User: The target is a glutathione S-transferase from Pseudomonadota: MYKLYGSLGAASLAPHCVLEASGEPYEFIPVNISDEVERDPEYLKLNPHGRVPTLVMGGEVMMESAAISMYLADKHPEANLSPALDDPQRWEYLQWMTYLTNTLQETMLLKRYSSGYTTDTDTSAVSDSAATRLTQILHVLDAGLQKHVGPFFLGDNLSTVDIYLNMVLGWDPDIGAGASETKDWPNVRKNYDALFSRKDVAKILLENDFPGPVS

The starting nanobody is: EVQLVESGGGLVQPGGSLRLSCAASGFTFSRYVMGWFRQAPGQEREFVALIYRNPSLTDYSDSAKGRFTISRDNAKNTVYLQMNSLKPEDTGVYFCAADWTGPGLYDARNVEYWGQGTQVTVSS

The predicted pose of the binder on its target:
């Protein structure tokens, strides 16, 4: 049985969606991630940075939201959230998952949580630079969504890529669902709405306080 | 312009209760995660409680858990903190806070909007 340590609205969202979609029994364990935050010494034994998500599977402990999401999607192919290794779109899936965690997510953290990236009390230089870079990234993402017919990065089939994208974008009021900036990225907006066509994913999004489709 | 205005602070004896209110304006209140921080003299602001857009979803600091209850009324654009069994170590300025995300309300440096604060003093 899986145990997923997470916090609502945090980086545990994508692995949570994949786990629900897998149909496997699991326990979601809330973690108080208050930033003063040697909040639970027992949790730090599982995740030395005190962050979420953490997946416990038998005797093994796994961190990194993207890694957990990809692992679970591949482990449970019946969820239909990742292309198989020999699928012609496997390379695109790997490209976008890596881009989302390495480029998009890190830029979003620089923008939204700038205080963790500087010792200066005025964080505006960090957040302003990140916002400019984020605009360039959104151009890439919106164009990427035009490559195939259908609302998802890989075309007609929802994958972990789409879930992960919207987890990260949901952290920003200017970009996330219902925010005015999403109107400048029409393919990103369509991608968000299309997530709700899948009931298992939609359930977890709503439990993580997402507002539902916006179109 | 965004405004968060706290009220309900005051002087109370140990074991007593206070109910703080925070009236919000200038943003779509129902779309924001709301919270409370407090600041004791000479210390940094610390997280006390938060409440998500869904008012059944809440979280508390260890020191608040079991004694404090956060709630919100979206029709009145108001968030509340009911503080029971107050102790001298609860003394401080209590700040209303708003952020788009729950994770953003755990780190005072990342909070999007702050109130002006209301003083709570617990002494005999």
């Amino acid at each position: 049985m899986y145990k997923l340590y997470g916090s609502l609205g945090a980086a545990s969202l994508a692995p949570h969606c994949v786990l629900e979609a897998s149909g496997e029994p699991y326990e979601f364990i809330p973690v108080n991630i208050s930033d003063e935050v040697e909040r639970d010494p027992e949790y730090l034994k599982l995740n030395p940075h005190g962050r979420v998500p953490t997946l416990v599977m038998g005797g093994e402990v796994m961190m990194e939201s993207a890694a957990i999401s990809m692992y679970l999607a591949d482990k449970h192919p019946e969820a239909n959230l990742s292309p198989a290794l020999d699928d012609p779109q496997r390379w695109e899936y790997l490209q976008w998952m890596t881009y989302l965690t390495n480029t998009l997510q890190e830029t979003m953290l620089l923008k939204r949580y700038s205080s963790g990236y500087t010792t200066d009390t005025d964080t505006s230089a960090v957040s302003d630079s990140a916002a400019t870079r984020l605009t360039q990234i959104l151009h890439v993402l919106d164009a990427g969504l035009q490559k195939h017919v259908g609302p998802f990065f890989l075309g007609d089939n929802l994958s972990t890529v789409d879930i992960y994208l919207n987890m990260v974008l949901g952290w920003d009021p200017d970009i996330g669902a219902g925010a005015s900036e999403t109107k400048d990225w029409p393919n990103v907006r369509k991608n968000y709405d299309a997530l709700f066509s899948r009931k298992d994913v939609a359930k977890i999004l709503l439990e993580n306080d997402f507002p539902g489709p916006v179109s | 312009e965004v405004q968060l205005v706290e009220s309900g602070g005051g002087l109370v004896q140990p074991g007593g209760s206070l109910r703080l209110s925070c009236a919000a304006s200038g943003f779509t209140f129902s779309r924001y995660v709301m919270g409370w921080f407090r600041q004791a003299p000479g210390q940094e602001r610390e997280f006390v409680a938060l409440i998500y857009r869904n008012p059944s979803l809440t979280d508390y600091s260890d020191s608040a858990k079991g004694r404090f209850t956060i709630s919100r009324d979206n029709a009145k654009n108001t968030v509340y903190l009911q503080m029971n069994s107050l102790k001298p170590e609860d003394t401080g300025v209590y700040f209303c806070a708003a952020d788009w995300t729950g994770p953003g309300l755990y780190d005072a440096r990342n909070v999007e909007y702050w109130g002006q604060g209301t003083q709570v003093t617990v002494s005999s």

How does it sit?

Advisor: CDR3 dominates: Trp100 lies against target Trp171, Asp172 and Pro173, and Asp99 pairs with target Arg112. CDR2 gathers around target Asp209. Numbering is sequential along each chain, and residues are the binder's unless marked as target. All structures and binding effects here come from evaluating computer-modelled interfaces, not from measurement.

User: What about V33I+L57I+D107S+A108S?

Advisor: Val33 grazes target Asp209, Leu57 grazes target Leu8 and Glu207, Asp107 lies near target Asp35, and Ala108 has no lasting contact. This mutant is predicted to boost binding greatly and becomes the parent, the design carried forward. The isoleucines keep those light contacts, while Arg53 and Trp100 gain target Pro211. Ser107 plausibly relieves repulsion between two acids, though no replacement is isolated.

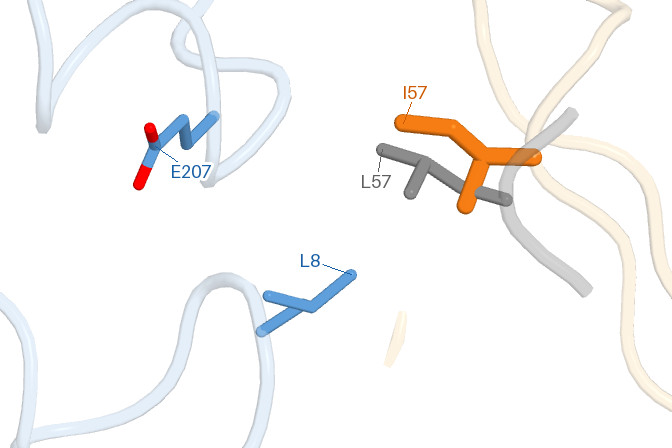
L57I, old side chain gray and new orange, with target Leu8 and Glu207 in blue. Throughout, dashed lines are the polar contacts of just the one model drawn; the description keeps to bonds found in a majority of the models.

User: And N54Y+Y106I+S107H+R109Q?

Advisor: The Asn54 and Tyr106 backbones hydrogen-bond to target Asp209 and Ser34, respectively; Ser107 brushes target Asp35, which pairs with Arg109. The combination is predicted to impair binding severely. No reliable pose emerges, leaving the cause uncertain.

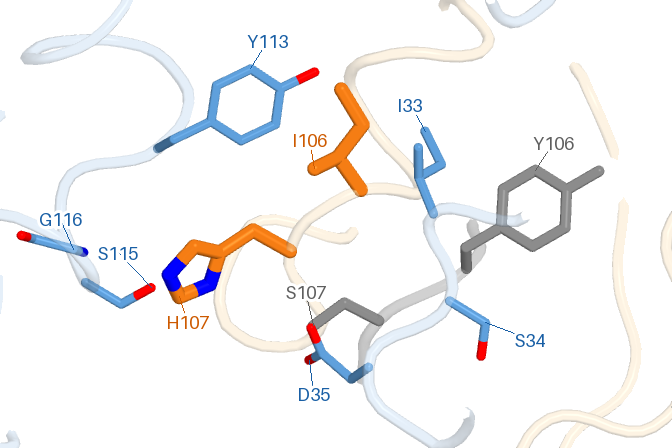
Y106I+S107H laid onto the parent's pose, near target Ser34 and Asp35.

User: What does T101L+E112D do?

Advisor: Thr101 rests on target Trp171, and Glu112 forms a salt bridge with target Arg112. The pair is predicted to diminish binding sharply. Both contacts survive, but Pro103 leaves target Gly9 and Ala10, suggesting an unfavorable loop shift.

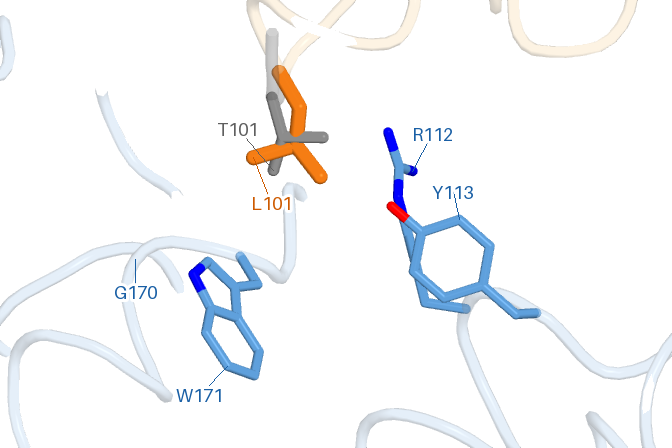
T101L with target Arg112, Tyr113 and Trp171.

User: How about Y52S+Y106E+N110R+E112H?

Advisor: Tyr52 meets target Leu8 and Asp209; Tyr106, Asn110 and Glu112 meet target Ser34, Tyr113 and Arg112, respectively. These replacements are predicted to impair binding greatly, with no dependable pose. Lost aromatic packing and mismatched charges may contribute.

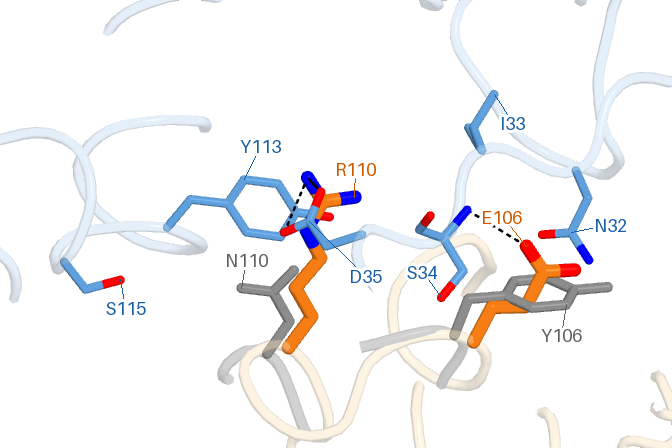
Y106E+N110R with target Ser34, Asp35 and Tyr113.

User: And T101L+R109K?

Advisor: Thr101 contacts target Trp171, and Arg109 pairs with target Asp35. Although it conserves charge, the mutant is predicted to diminish binding steeply. With no trustworthy pose, the responsible replacement is unclear.

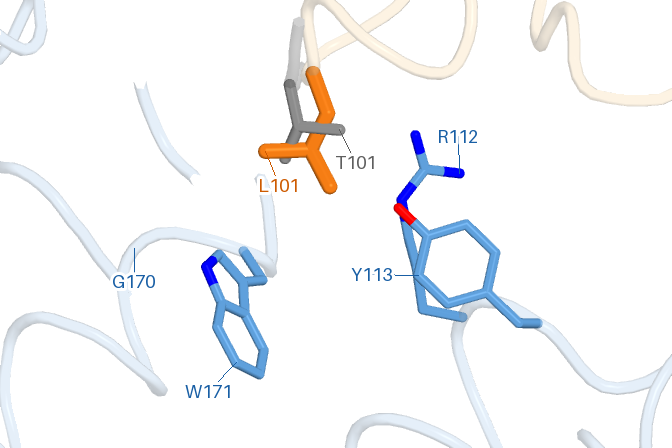
T101L beside target Gly170 and Trp171.

User: What happens with R31L+Y106F?

Advisor: Arg31 hydrogen-bonds to the backbone of target Gly212, and Tyr106 leans on target Ser34. This pair is predicted to improve binding and becomes the parent. Leu31 makes no stable contact and Phe106 only skims the target, but Pro103 now nestles against target Tyr113 and Trp171, and the Gly104 backbone bonds to target Tyr113. The benefit may be indirect, through a resettled CDR3.

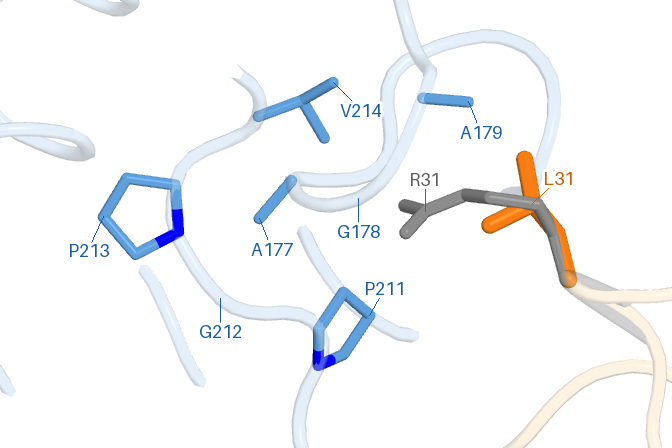
R31L with target Ala177, Pro211 and Gly212.

User: What about W100L?

Advisor: Trp100 covers target Trp171 through Pro173 and hydrogen-bonds to the backbone of target Gly170. This replacement alone is predicted to impair binding severely, leaving no convincing pose. Leucine lacks both the broad ring and its hydrogen-bond donor, which probably explains the loss.

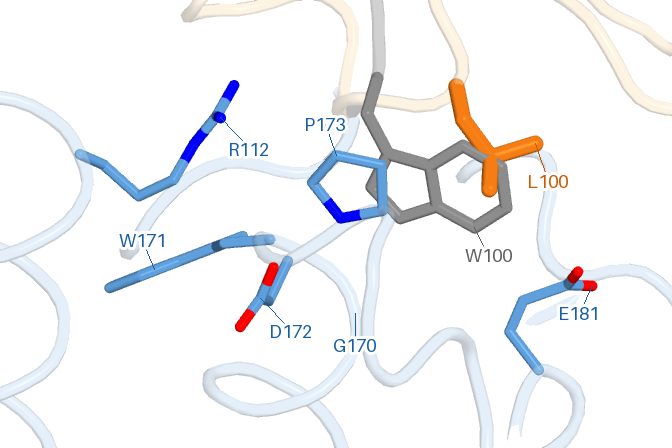
W100L with target Gly170, Trp171 and Pro173.

User: And Y32V+W100L?

Advisor: Tyr32 lightly touches target Pro173, on the patch Trp100 covers. The mutant is likewise predicted to diminish binding greatly, and its placement is uncertain. Valine apparently cannot compensate for the missing tryptophan.

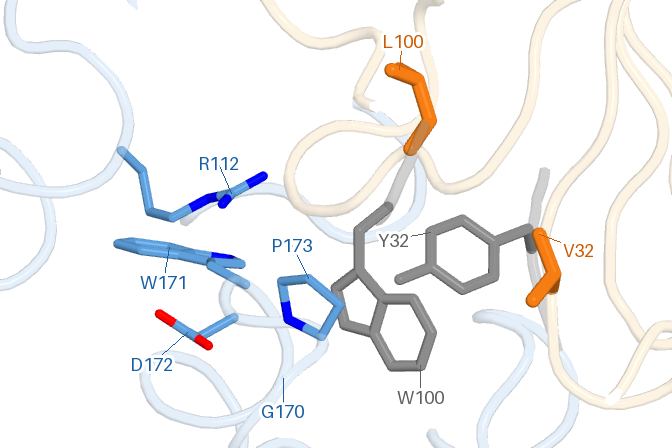
Y32V+W100L with target Trp171, Asp172 and Pro173.

User: How does Y52K+D99R fare?

Advisor: Tyr52 lies against target Leu8 and Asp209, while Asp99 pairs with target Arg112. Changing both is predicted to impair binding heavily. No reliable pose results, but arginine would plausibly turn a salt bridge into repulsion.

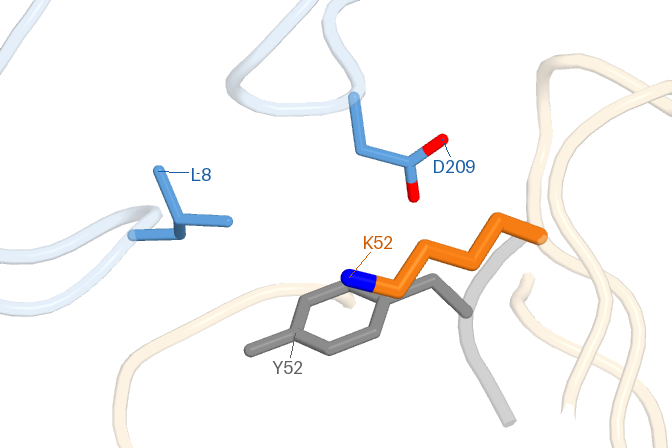
Y52K with target Leu8 and Asp209.

User: What of N54R+T101F+P103F+S108F?

Advisor: Asn54 and Ser108 bond to target Asp209 and Glu36, respectively. Thr101 grazes target Trp171, and Pro103 fits against target Ala10, Tyr113 and Trp171. Together the replacements are predicted to diminish binding drastically. The pose is unresolved; four larger side chains may crowd the interface.

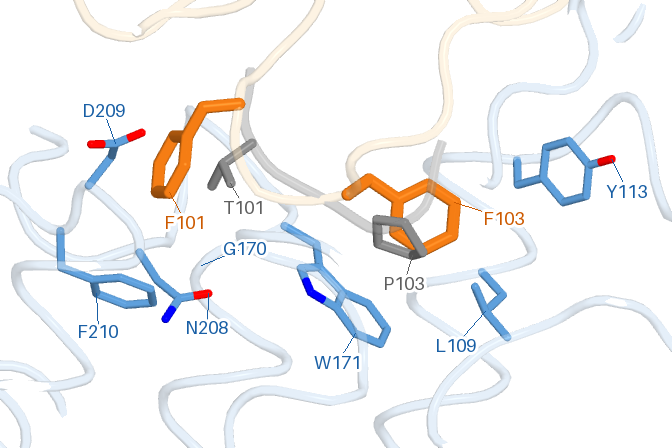
T101F+P103F with target Tyr113, Trp171 and Phe210.

User: And Y52F+R53S+D99A+N110S?

Advisor: Tyr52 and Arg53 hold target Asp209, Asp99 pairs with target Arg112, and Asn110 hydrogen-bonds to target Ser115. This set is predicted to impair binding greatly, without a credible pose. Removing several polar contacts at once is a possible cause.

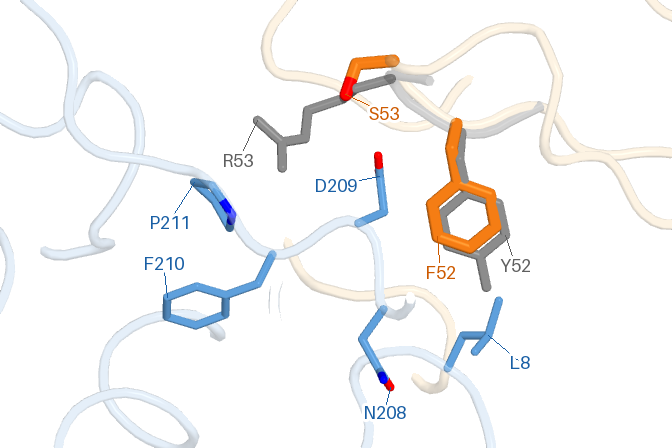
Y52F+R53S laid onto the parent's pose, near target Leu8 and Asp209.

User: What about L31W+Y52T+G102A+P103I?

Advisor: Leu31 has no steady partner, Tyr52 meets target Leu8 and Asp209, and Gly102 skims the surface where Pro103 sits, at target Ala10, Tyr113 and Trp171. The mutant is predicted to diminish binding sharply. No firm pose emerges, though glycine and proline may support a turn that their replacements cannot.

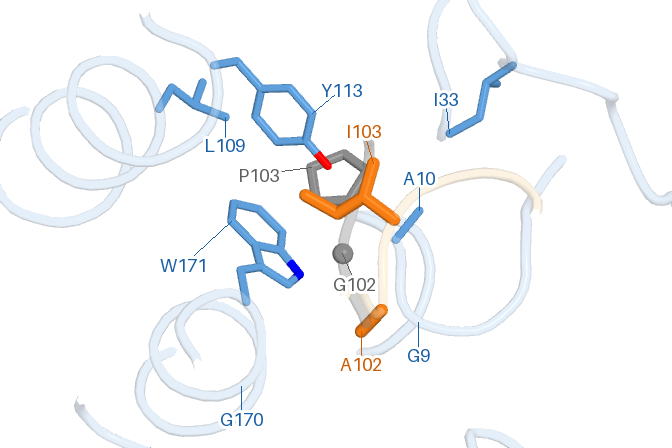
G102A+P103I with target Ala10, Tyr113 and Trp171.

User: And T101L by itself?

Advisor: In this parent, Thr101 only brushes its neighbours, including target Gly9 and Trp171. The replacement is predicted to boost binding and is carried forward. Leu101 packs against target Gly9, Asp209 and Phe210, probably filling space that threonine leaves open. The earlier mutants containing it have another parent and a second replacement, so either difference could explain their predicted losses.

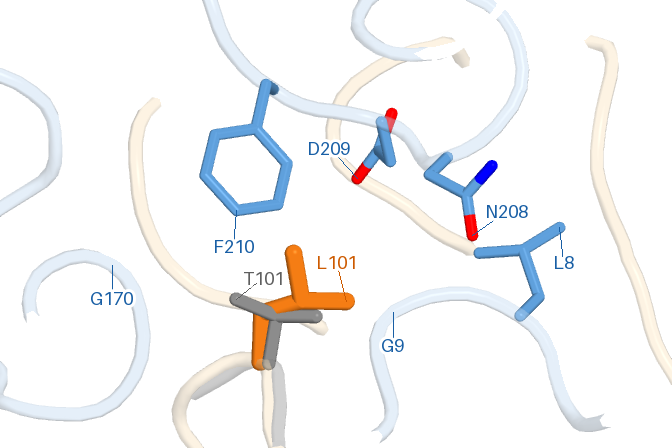
T101L with target Gly9, Asp209 and Phe210.

User: How about L31R+I57L+L101F+E112D?

Advisor: Leu31 lacks a steady contact, Ile57 grazes target Leu8, Glu207 and Asp209, Leu101 meets target Gly9, Asp209 and Phe210, and Glu112 rests on target Pro173. This combination is predicted to impair binding. Phe101 adds target Trp171 and Pro211, Arg31 bonds to target Gly212, and Asp112 pairs with target Arg112, but Gly104 loses its bond to target Tyr113. The added contacts may come at the expense of loop fit.

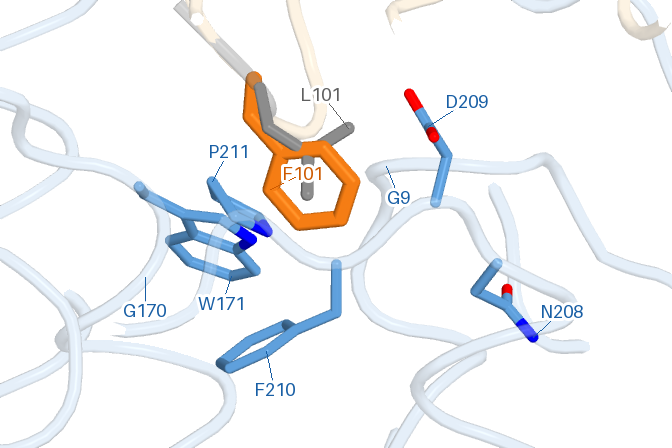
L101F with target Gly9, Trp171 and Phe210.

User: What does P103F+S108A do?

Advisor: Pro103 sits against target Ala10, Tyr113 and Trp171, while Ser108 bonds to target Glu36 through backbone and side chain. The pair is predicted to diminish binding greatly. Phe103 retains only target Trp171, and Ala108 only its backbone bond. Leu101 and Gly104 also lose contacts, suggesting that the loop is displaced.

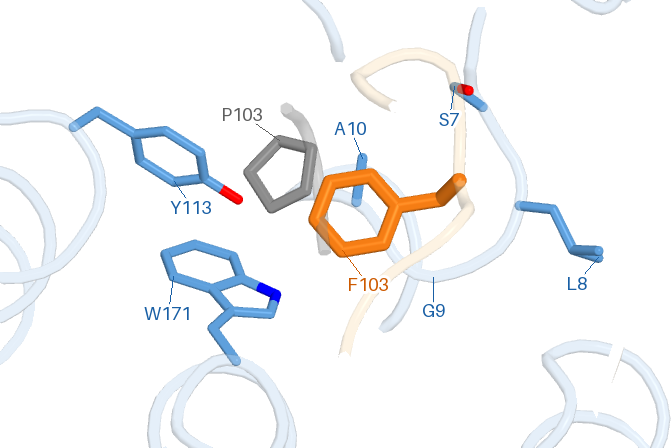
P103F, with the parent laid onto the new pose, near target Ala10, Tyr113 and Trp171.

User: And T28Y+Y52N+R53H+E112Y?

Advisor: Thr28 makes no lasting contact, Tyr52 and Arg53 hold target Asp209, and Glu112 touches target Pro173. These replacements are predicted to impair binding severely. No dependable pose emerges; disrupted CDR2 contacts are one possible reason.

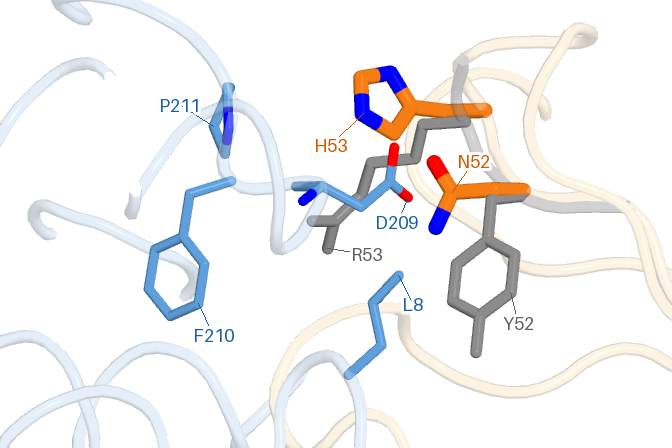
Y52N+R53H laid onto the parent's pose, near target Leu8 and Asp209.

User: Which design comes out best?

Advisor: The one carrying R31L+V33I+L57I+T101L+Y106F+D107S+A108S, which has a confidently modelled interface and is predicted to improve binding greatly over the start: EVQLVESGGGLVQPGGSLRLSCAASGFTFSLYIMGWFRQAPGQEREFVALIYRNPSITDYSDSAKGRFTISRDNAKNTVYLQMNSLKPEDTGVYFCAADWLGPGLFSSRNVEYWGQGTQVTVSS

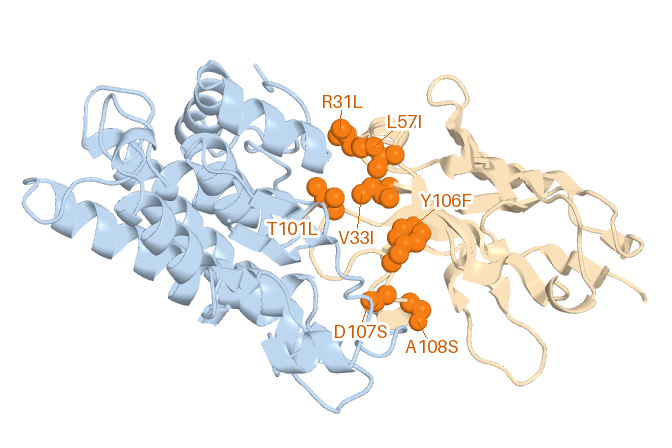
The final complex, target pale blue and binder pale orange, with side chains that differ from the start as orange spheres.

User: What does this target want from a binder?

Advisor: The predictions favor tryptophan at 100 against target Gly170 through Pro173 and, in the final loop setting, leucine at 101 reaching target Phe210. Single replacements support both.

The remaining preferences are inferred from contacts and combined replacements: Tyr52, Arg53 and the Asn54 backbone around target Asp209; acidic Asp99 opposite target Arg112; a compact Gly102, Pro103 and Gly104 turn beside target Tyr113; small, neutral serines at 107 and 108 beside target Asp35 and Glu36; and polar Asn110 at target Ser115.

The predictions disfavor shrinking Trp100, stripping CDR2 contacts, crowding the turn and placing like charges together. Added bulk appears useful only when the rest of CDR3 stays seated.